Biochemist: What is the target, and where does the binder sit on it?

Structural biologist: It is dephospho-CoA kinase from Mycoplasmatota, the enzyme that completes coenzyme A synthesis. The site, toward the end of the chain, takes in strands, a loop and a helix. The structures and the changes in binding all come from computation, and none is a measurement.

Biochemist: The target sequence is: MIAITGLPSSGKSYLLNKLKAKGYACFSCDEFIKNIYENKDEINKLFTLLTLDQNIKDKKGVISSLILDDTKRRVIENFFYHKIYEHLSKNKYDFVEIPVLQNNDFDFRSFFNKIVFIDTNSKIRAQRTKQRYRSQKQIALIEKLARQKIKTMPDLTINGDNGVDVEEFLFLCKTNLLKNQ

The starting minibinder is: MTAEEYKLLAILLFQAEANIKSALLHEYADVPEDVRFRVSQEVGRVFGREASRLYKEYKRAEARE

Predicted starting complex, target first:
């Protein structure tokens, strides 16, 4: 499997959608997490792990606010990363969009034979991020947290400033033309 | 340059990036990890930009032929 990683708003999801359209088996960690948030039983389990009142009506909103707390954020992240790890242990894909390849509790590197980083200029990413977040302080915090989590040296870096051309990506990444020489 | 020459150069830049990153991991282990990581990021940025440019030149030359 090939990992596609990069900072927030780098264009990973856009590339993954193009790969899906070409018939490749693709997995998105962000979509998987989103689907878990739509499962009431899973959210109730997470509330129990966080020692939160089950009578709270806006559980998703409370979880989102807790991401700013370092201890609570780690509990939330480990809940989702355990599920992603189990899923990737049982399922095979051509491409996996994954923002974090390792932390103190999980290491996803053994699933992948190639790690590709999408490098997009910080000004371009900031412009794309403004559509998601309204506060300059939130944007700066999210960027800082994402940069601190990048600890894995990628095998290949691809320029994402003008979007990633899927044919260029496949040329540089999958076809390994050097082995055919 | 011909399409084939652009194609070969793009492939060789990809191989050069991989070789440099391997050297950073194995031949420069005495350099602090954060320094090696930042250098690898700059290598990736420079080589990725040039490989993308060469791929575009390859496609333009191929279309002319």
């Amino acid at each position: 499997m090939i990992a596609i990683t990069g900072l927030p708003s780098s264009g990973k999801s856009y590339l993954l959608n193009k790969l899906k359209a070409k018939g490749y088996a693709c997995f998105s960690c962000d979509e998987f997490i989103k689907n878990i948030y739509e499962n009431k039983d899973e959210i109730n389990k997470l509330f129990t792990l966080l020692t939160l009142d089950q009578n709270i009506k806006d559980k998703k909103g409370v979880i989102s606010s807790l991401i700013l707390d370092d201890t609570k954020r780690r509990v939330i992240e480990n809940f989702f990363y355990h599920k992603i790890y189990e899923h990737l242990s049982k399922n095979k894909y051509d491409f996996v969009e994954i923002p974090v390849l390792q932390n103190n509790d999980f290491d996803f590197r053994s699933f992948f034979n190639k790690i590709v980083f999408i490098d997009t200029n910080s000004k371009i990413r900031a412009q794309r991020t403004k559509q998601r977040y309204r506060s300059q302080k939130q944007i700066a915090l999210i960027e800082k947290l994402a940069r601190q989590k990048i600890k894995t040296m990628p095998d290949l870096t691809i320029n994402g400033d003008n979007g990633v051309d899927v044919e260029e990506f496949l040329f540089l990444c999958k076809t390994n033309l050097l082995k055919n020489q | 340059m011909t399409a084939e020459e652009y194609k070969l150069l793009a492939i060789l830049l990809f191989q050069a990036e991989a070789n440099i990153k391997s050297a950073l991991l194995h031949e420069y282990a005495d350099v602090p990890e954060d320094v090696r990581f930042r250098v690898s990021q700059e290598v990736g940025r420079v080589f990725g930009r040039e490989a993308s440019r060469l791929y575009k030149e390859y496609k333009r030359a191929e279309a002319r032929e």

It has 65 residues, so any residue numbered above 100 belongs to the target. Each trial modifies the running best and is compared with it. First, would methionine in place of Gln41 be predicted to hurt binding?

Structural biologist: No, it should help. Gln41, on the binder's second helix, only grazes the target's Ile150. Methionine packs against Phe117 and Pro154, a nonpolar patch that probably suits its flexible, greasy side chain. It is carried forward.

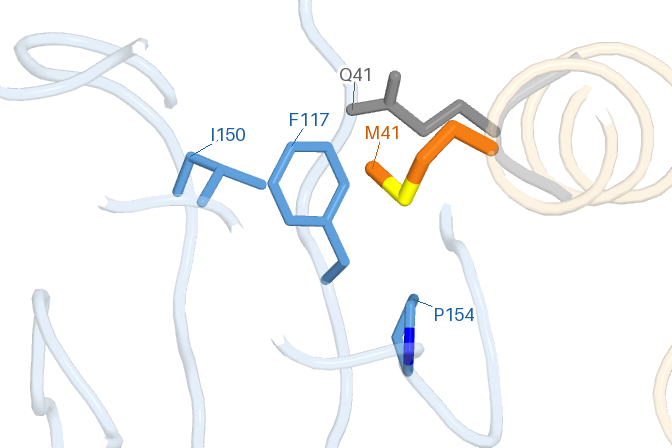
Methionine in place of Gln41 near Phe117, Ile150 and Pro154, with the old side chain gray, the new one orange and target residues blue. In every panel, a dashed line is a polar contact in that particular model; the description keeps to bonds found in a majority of the models.

Biochemist: Do alanine in place of Phe37 and glutamate in place of Met41 make the modelled binder stick better?

Structural biologist: No, binding is predicted to worsen. Phe37, also on the second helix, covers the target loop from Ile150 to Met153, and Met41 sits on its patch. The variant cannot be placed with confidence, so its contacts are unknown. Losing both hydrophobic side chains is a plausible cause.

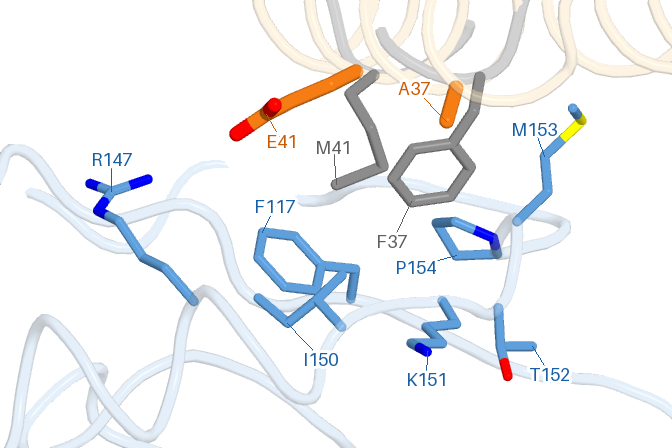
Alanine in place of Phe37 and glutamate in place of Met41, with Phe117 and the Ile150 to Pro154 loop.

Biochemist: Should leucine in place of Phe14, serine in place of Gly48 and lysine in place of Glu62 count as a predicted gain?

Structural biologist: Yes, a large one, and all three are kept. On the first helix, Phe14 lies against Leu156, whereas leucine meets Thr175 and Asn176. Serine turns glycine's glancing contact with Thr157 into packing. Position 62 has no lasting contact either way. A closer fit of both helices may explain the gain, but no single replacement can be credited.

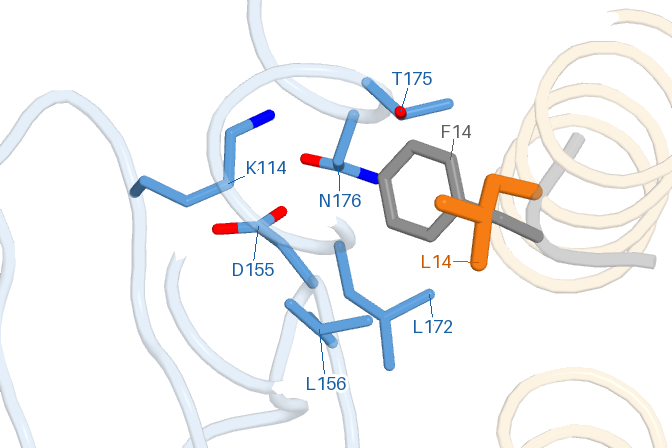
Leucine in place of Phe14, with Leu156, Leu172, Thr175 and Asn176.

Biochemist: Do aspartate in place of Glu17 and glycine in place of Ala18 sacrifice predicted binding strength?

Structural biologist: Yes, they do. On the first helix, Glu17 brushes Asp155 and Thr157, which the shorter aspartate no longer reaches. Ala18 has no stable contact, and glycine only skims Leu178. The binder's Lys21 also loses its hydrogen bond to the Pro154 backbone. Both new residues favor helices less, which may contribute.

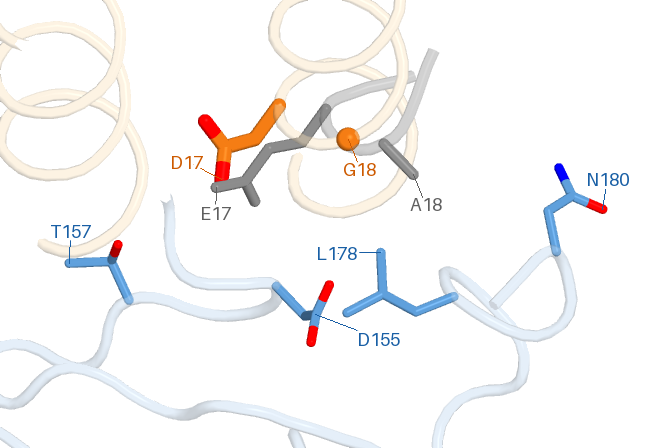
Aspartate in place of Glu17 and glycine in place of Ala18, with Asp155, Thr157 and Leu178.

Biochemist: Would phenylalanine in place of Ser40 and alanine in place of Gly44 hurt the modelled binding?

Structural biologist: No, they should help, and both join the running best. Ser40 touches Met153, while the broad ring covers Pro154 too. Alanine, like glycine, only grazes Thr157 but may steady the second helix. Lys21 shifts its hydrogen bond to the Met153 backbone and forms a salt bridge with Asp155, and Ser48 gains a hydrogen bond to the Thr157 backbone.

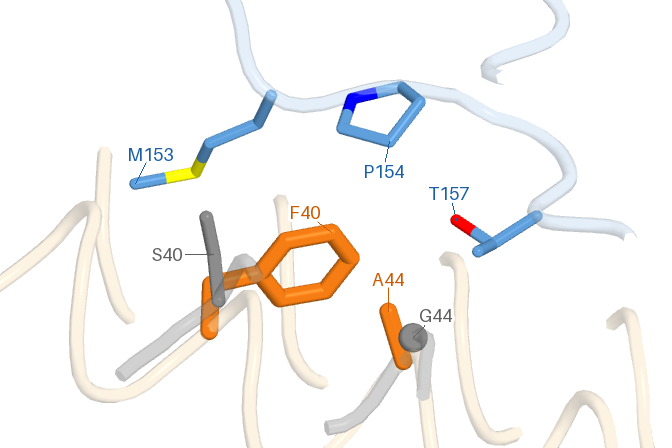
Phenylalanine in place of Ser40 and alanine in place of Gly44, with Met153, Pro154 and Thr157.

Biochemist: Is phenylalanine in place of Leu24 expected to make it stick better?

Structural biologist: No, predicted binding stays roughly where it is, so Leu24 remains. This first-helix leucine just reaches Met153, and the ring packs on it more fully. The binder's Glu33 and Arg36 gain contacts too, yet none of this brings a benefit. Perhaps Met153 is already well covered.

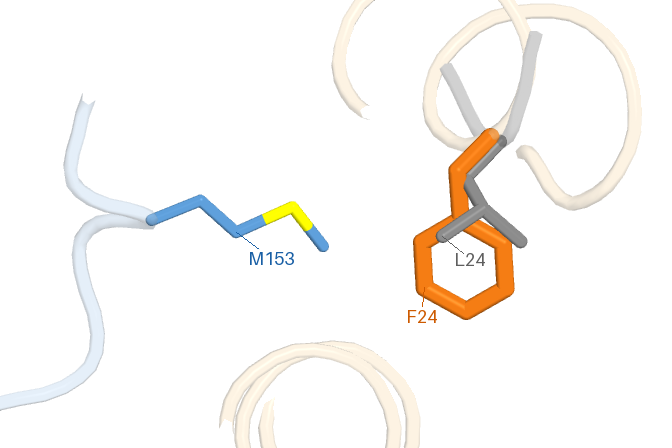
Phenylalanine in place of Leu24, beside Met153.

Biochemist: Do leucine in place of Lys7 and alanine in place of Phe37 make a gain-of-binding variant in the models?

Structural biologist: No, they predict a large loss. Early in the first helix, leucine rests on Phe171 just as lysine does. Ala37 keeps Ile150 and Lys151 but gives up Thr152 and Met153. That lost coverage is the likelier cause, though the replacements are not separated.

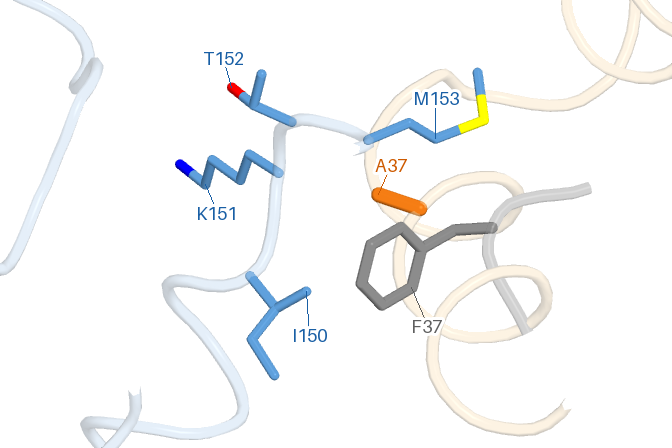
Alanine in place of Phe37, with Ile150, Lys151, Thr152 and Met153.

Biochemist: Does arginine in place of Ser48 sacrifice computed binding strength?

Structural biologist: Yes, a great deal. Serine packs on Thr157 and hydrogen-bonds to its backbone. Arginine loses that bond but adds contacts with Ile158 and Asn159 and a salt bridge with Asp119. The contacts alone don't explain the drop. I suspect it is too bulky where the helix runs close to the strand.

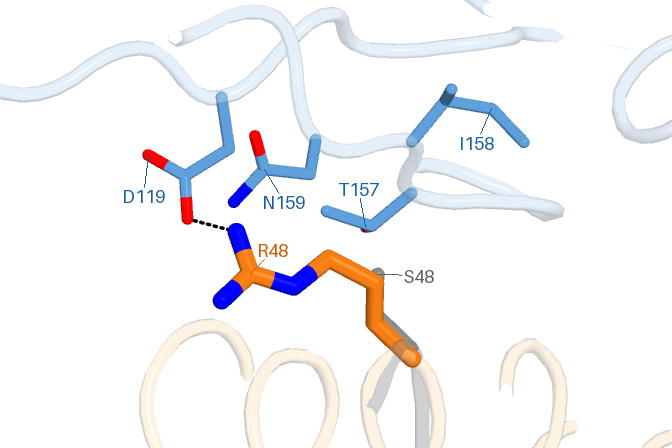
Arginine in place of Ser48, with Asp119, Thr157, Ile158 and Asn159.

Biochemist: Would tyrosine in place of Leu25 and leucine in place of Phe37 hurt predicted binding?

Structural biologist: No, there is likely no real effect, and neither is adopted. On the first helix, tyrosine lies against Met153 as Leu25 does. Leu37 releases Ile150 and Thr152 but holds Lys151 and Met153, which may be enough of the loop.

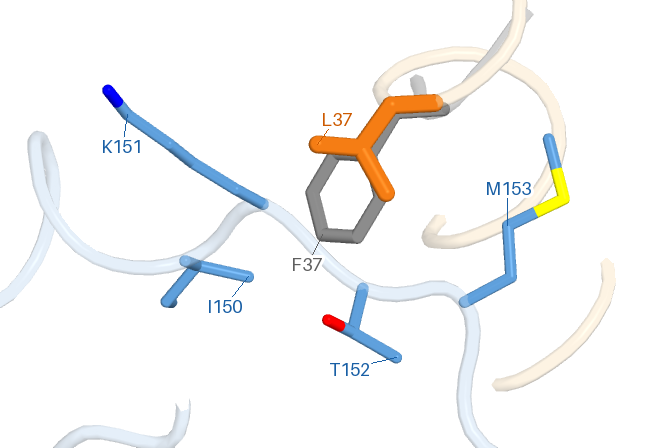
Leucine in place of Phe37, with Ile150, Lys151, Thr152 and Met153.

Biochemist: Do glutamine in place of Ile11 and leucine in place of Phe37 improve the modelled binding?

Structural biologist: Yes, it is predicted to improve, and both are kept. On the first helix, glutamine meets Thr175 as isoleucine does, and its polar tip may suit that neighbor better. Leu37 again holds Lys151 and Met153. Ala44 settles onto Thr157, and Ser48 trades its hydrogen bond for packing on Ile158. The previous trial hints that Gln11 matters, but Tyr25 clouds the comparison.

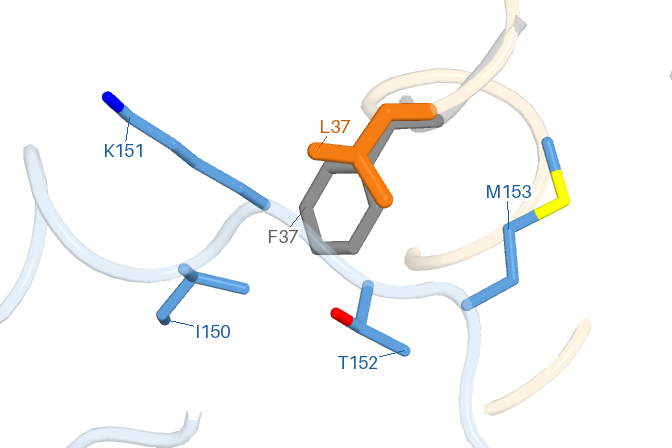
Leucine in place of Phe37, with the target loop from Ile150 to Met153.

Biochemist: Should alanine in place of Leu14 and leucine in place of Phe40 be considered a predicted gain?

Structural biologist: No, they are expected to lose binding. Leu14 now spans Leu156, Thr175 and Asn176, and alanine retains only Asn176. Leu40 keeps Met153 but misses Pro154, and Lys21 loses its salt bridge. Both smaller side chains probably leave target surface uncovered.

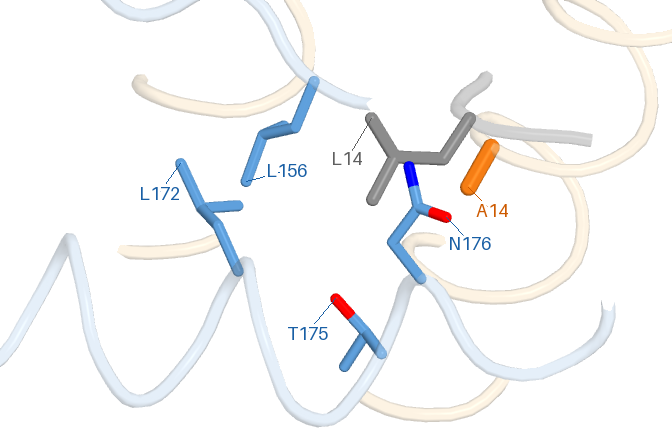
Alanine in place of Leu14, with Leu156, Leu172, Thr175 and Asn176.

Biochemist: Do alanine in place of Ser48 and proline in place of Ala51 sacrifice predicted strength?

Structural biologist: Yes, heavily. Ala48 preserves serine's packing on Thr157 and Ile158, but Pro51 hardly reaches Leu172, where Ala51 packs. Proline lacks the backbone NH that a helix uses for hydrogen bonding, so it may distort the second helix, though its effect is not isolated.

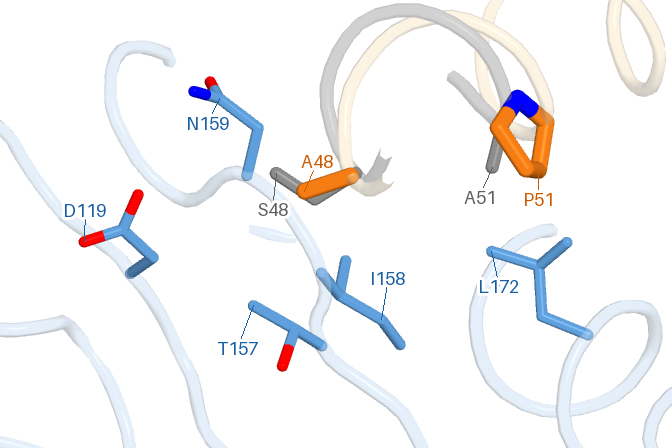
Alanine in place of Ser48 and proline in place of Ala51, with Thr157, Ile158 and Leu172.

Biochemist: Would asparagine in place of Lys21 and aspartate in place of Phe40 hurt binding in the models?

Structural biologist: Yes, they are predicted to hurt badly. Asparagine only brushes the loop, giving up lysine's hydrogen bond and packing at Met153 and its salt bridge with Asp155. Asp40 leaves Pro154 and sets a charge against the nonpolar Met153. Met41 also slips off its patch, suggesting that this whole region loosens.

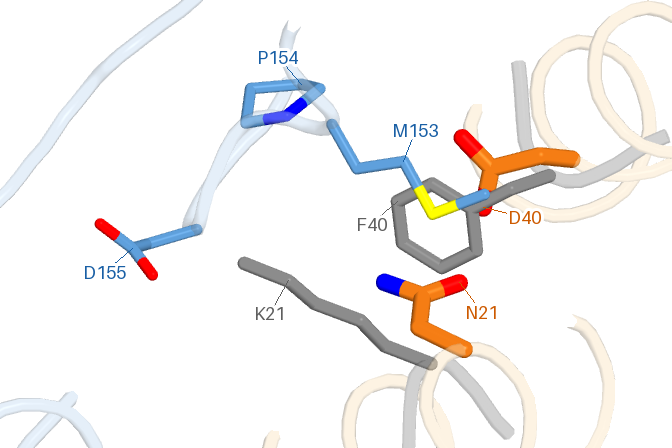
Asparagine in place of Lys21 and aspartate in place of Phe40, with Met153, Pro154 and Asp155.

Biochemist: Are glycine in place of Leu37 and isoleucine in place of Phe40 expected to make it stick better?

Structural biologist: No, predicted binding is far worse. Glycine holds neither Lys151 nor Met153, while isoleucine skims Met153 and misses Pro154. Lys21 loses its salt bridge, and Met41 leaves Phe117. Being hydrophobic seems insufficient here without the right reach and shape.

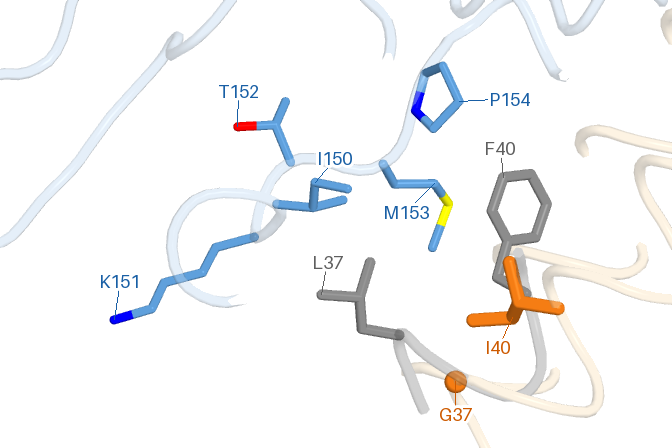
Glycine in place of Leu37 and isoleucine in place of Phe40, with the Ile150 to Pro154 loop.

Biochemist: Do tyrosine in place of Arg49 and isoleucine in place of Tyr58 amount to a computed gain?

Structural biologist: No, a loss is predicted. Both sit on the second helix. Arg49 just touches Asn159, whereas tyrosine hydrogen-bonds to Asp119 and packs along Thr157 to Asn159. Ile58 keeps tyrosine's contact with Phe171. However, Lys7 leaves Phe171 and Ala51 leaves Leu172, so the new contacts may come at the expense of the fit against the target's helix.

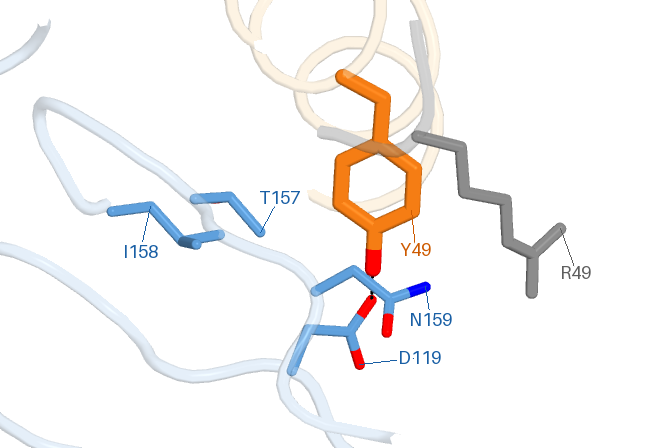
Tyrosine in place of Arg49, with Asp119, Thr157, Ile158 and Asn159.

Biochemist: Does glutamate in place of Met41, by itself, sacrifice predicted strength?

Structural biologist: Yes, a large amount. Methionine's packing on Phe117 and Pro154 disappears, and glutamate finds no lasting partner. A carboxylate gives up water at a cost that a nonpolar patch is unlikely to repay. This fits methionine's advantage over polar glutamine as well.

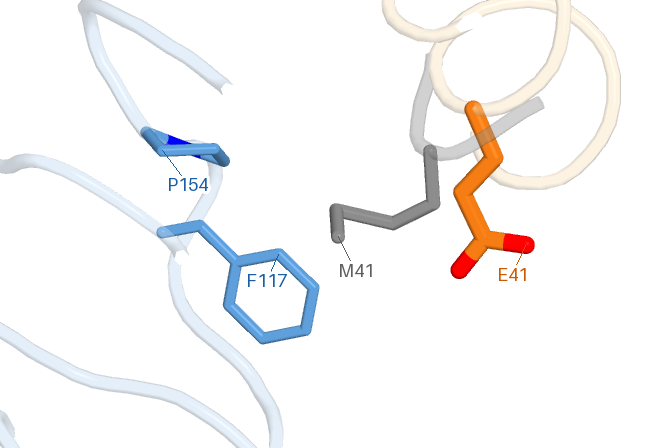
Glutamate in place of Met41, with Phe117 and Pro154.

Biochemist: Would methionine in place of Leu37, asparagine in place of Phe40 and lysine in place of Arg49 hurt the modelled binding?

Structural biologist: Yes, they should hurt. Met37 adds Thr152 to leucine's contacts, and Lys49 drops a faint touch on Asn159. Asn40 keeps Met153 but loses Pro154, and Lys21 again parts from Asp155. Losing the ring is my main suspect, since every trial that removes it fares worse, though always alongside other replacements.

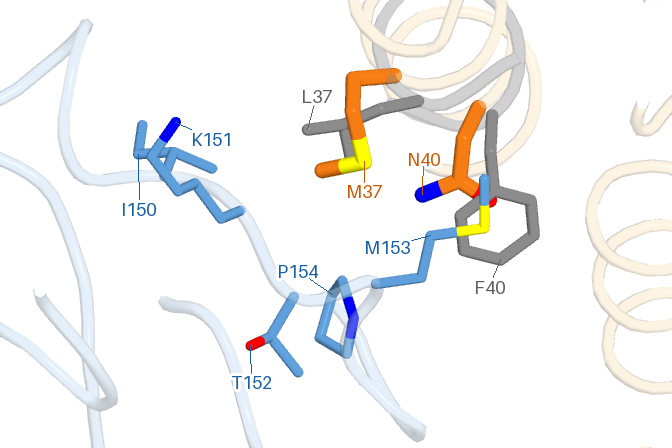
Methionine in place of Leu37 and asparagine in place of Phe40, with the Ile150 to Pro154 loop.

Biochemist: Do glycine in place of Ala44 and alanine in place of Ser48 improve predicted binding?

Structural biologist: No, they are expected to weaken it. Glycine reduces alanine's packing on Thr157 to a graze, while Ala48 keeps serine's contacts and adds Asn159. Lys21 loses its hold on Met153 and Asp155. A more flexible helix could be responsible, but so could the missing hydroxyl.

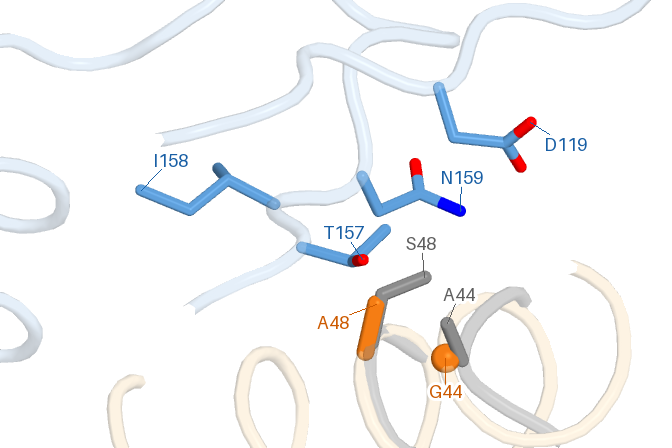
Glycine in place of Ala44 and alanine in place of Ser48, with Thr157, Ile158 and Asn159.

Biochemist: Which design comes out best overall?

Structural biologist: The one that adds Gln11 and Leu37 to the earlier Leu14, Phe40, Met41, Ala44, Ser48 and Lys62. It is predicted to bind far better than the start, and its interface is modelled with confidence.

Its sequence is: MTAEEYKLLAQLLLQAEANIKSALLHEYADVPEDVRLRVFMEVARVFSREASRLYKEYKRAKARE

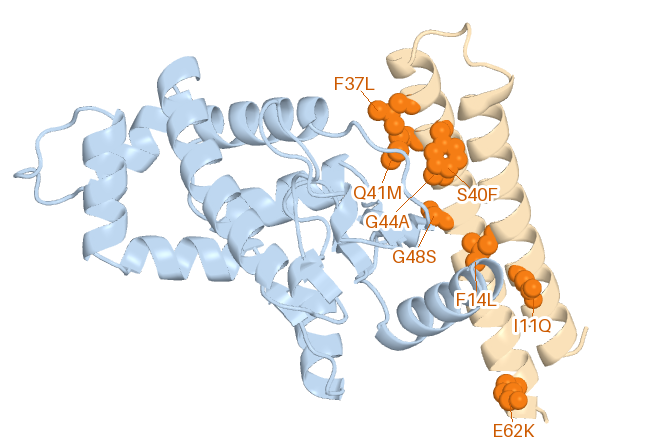
The final complex, with the target pale blue, the binder pale orange and side chains that differ from the start as orange spheres.

Biochemist: What does this target want from a binder?

Structural biologist: The predictions favor hydrophobic cover for the target's loop and the patch beside it: methionine at binder position 41 on Phe117 and Pro154, phenylalanine at 40 on Met153 and Pro154, and leucine or phenylalanine at 37. Lys21 complements them, reaching the loop backbone and Asp155.

Along the strand at Thr157, they favor small side chains, Ala44 and Ser48, with Arg45 pairing with Asp119 nearby. Against the target's helix, the best design sets Gln11 and Leu14 on Thr175, Ala51 on Leu172, and Tyr55 and Tyr58 on Phe171, while Ser52 hydrogen-bonds to Glu168.

The clearest things to avoid are glutamate at 41 and arginine at 48. Combined replacements also argue against a tiny residue at 37, losing the ring at 40, and putting glycine or proline into the helices. Extra contacts alone are no guarantee of better predicted binding.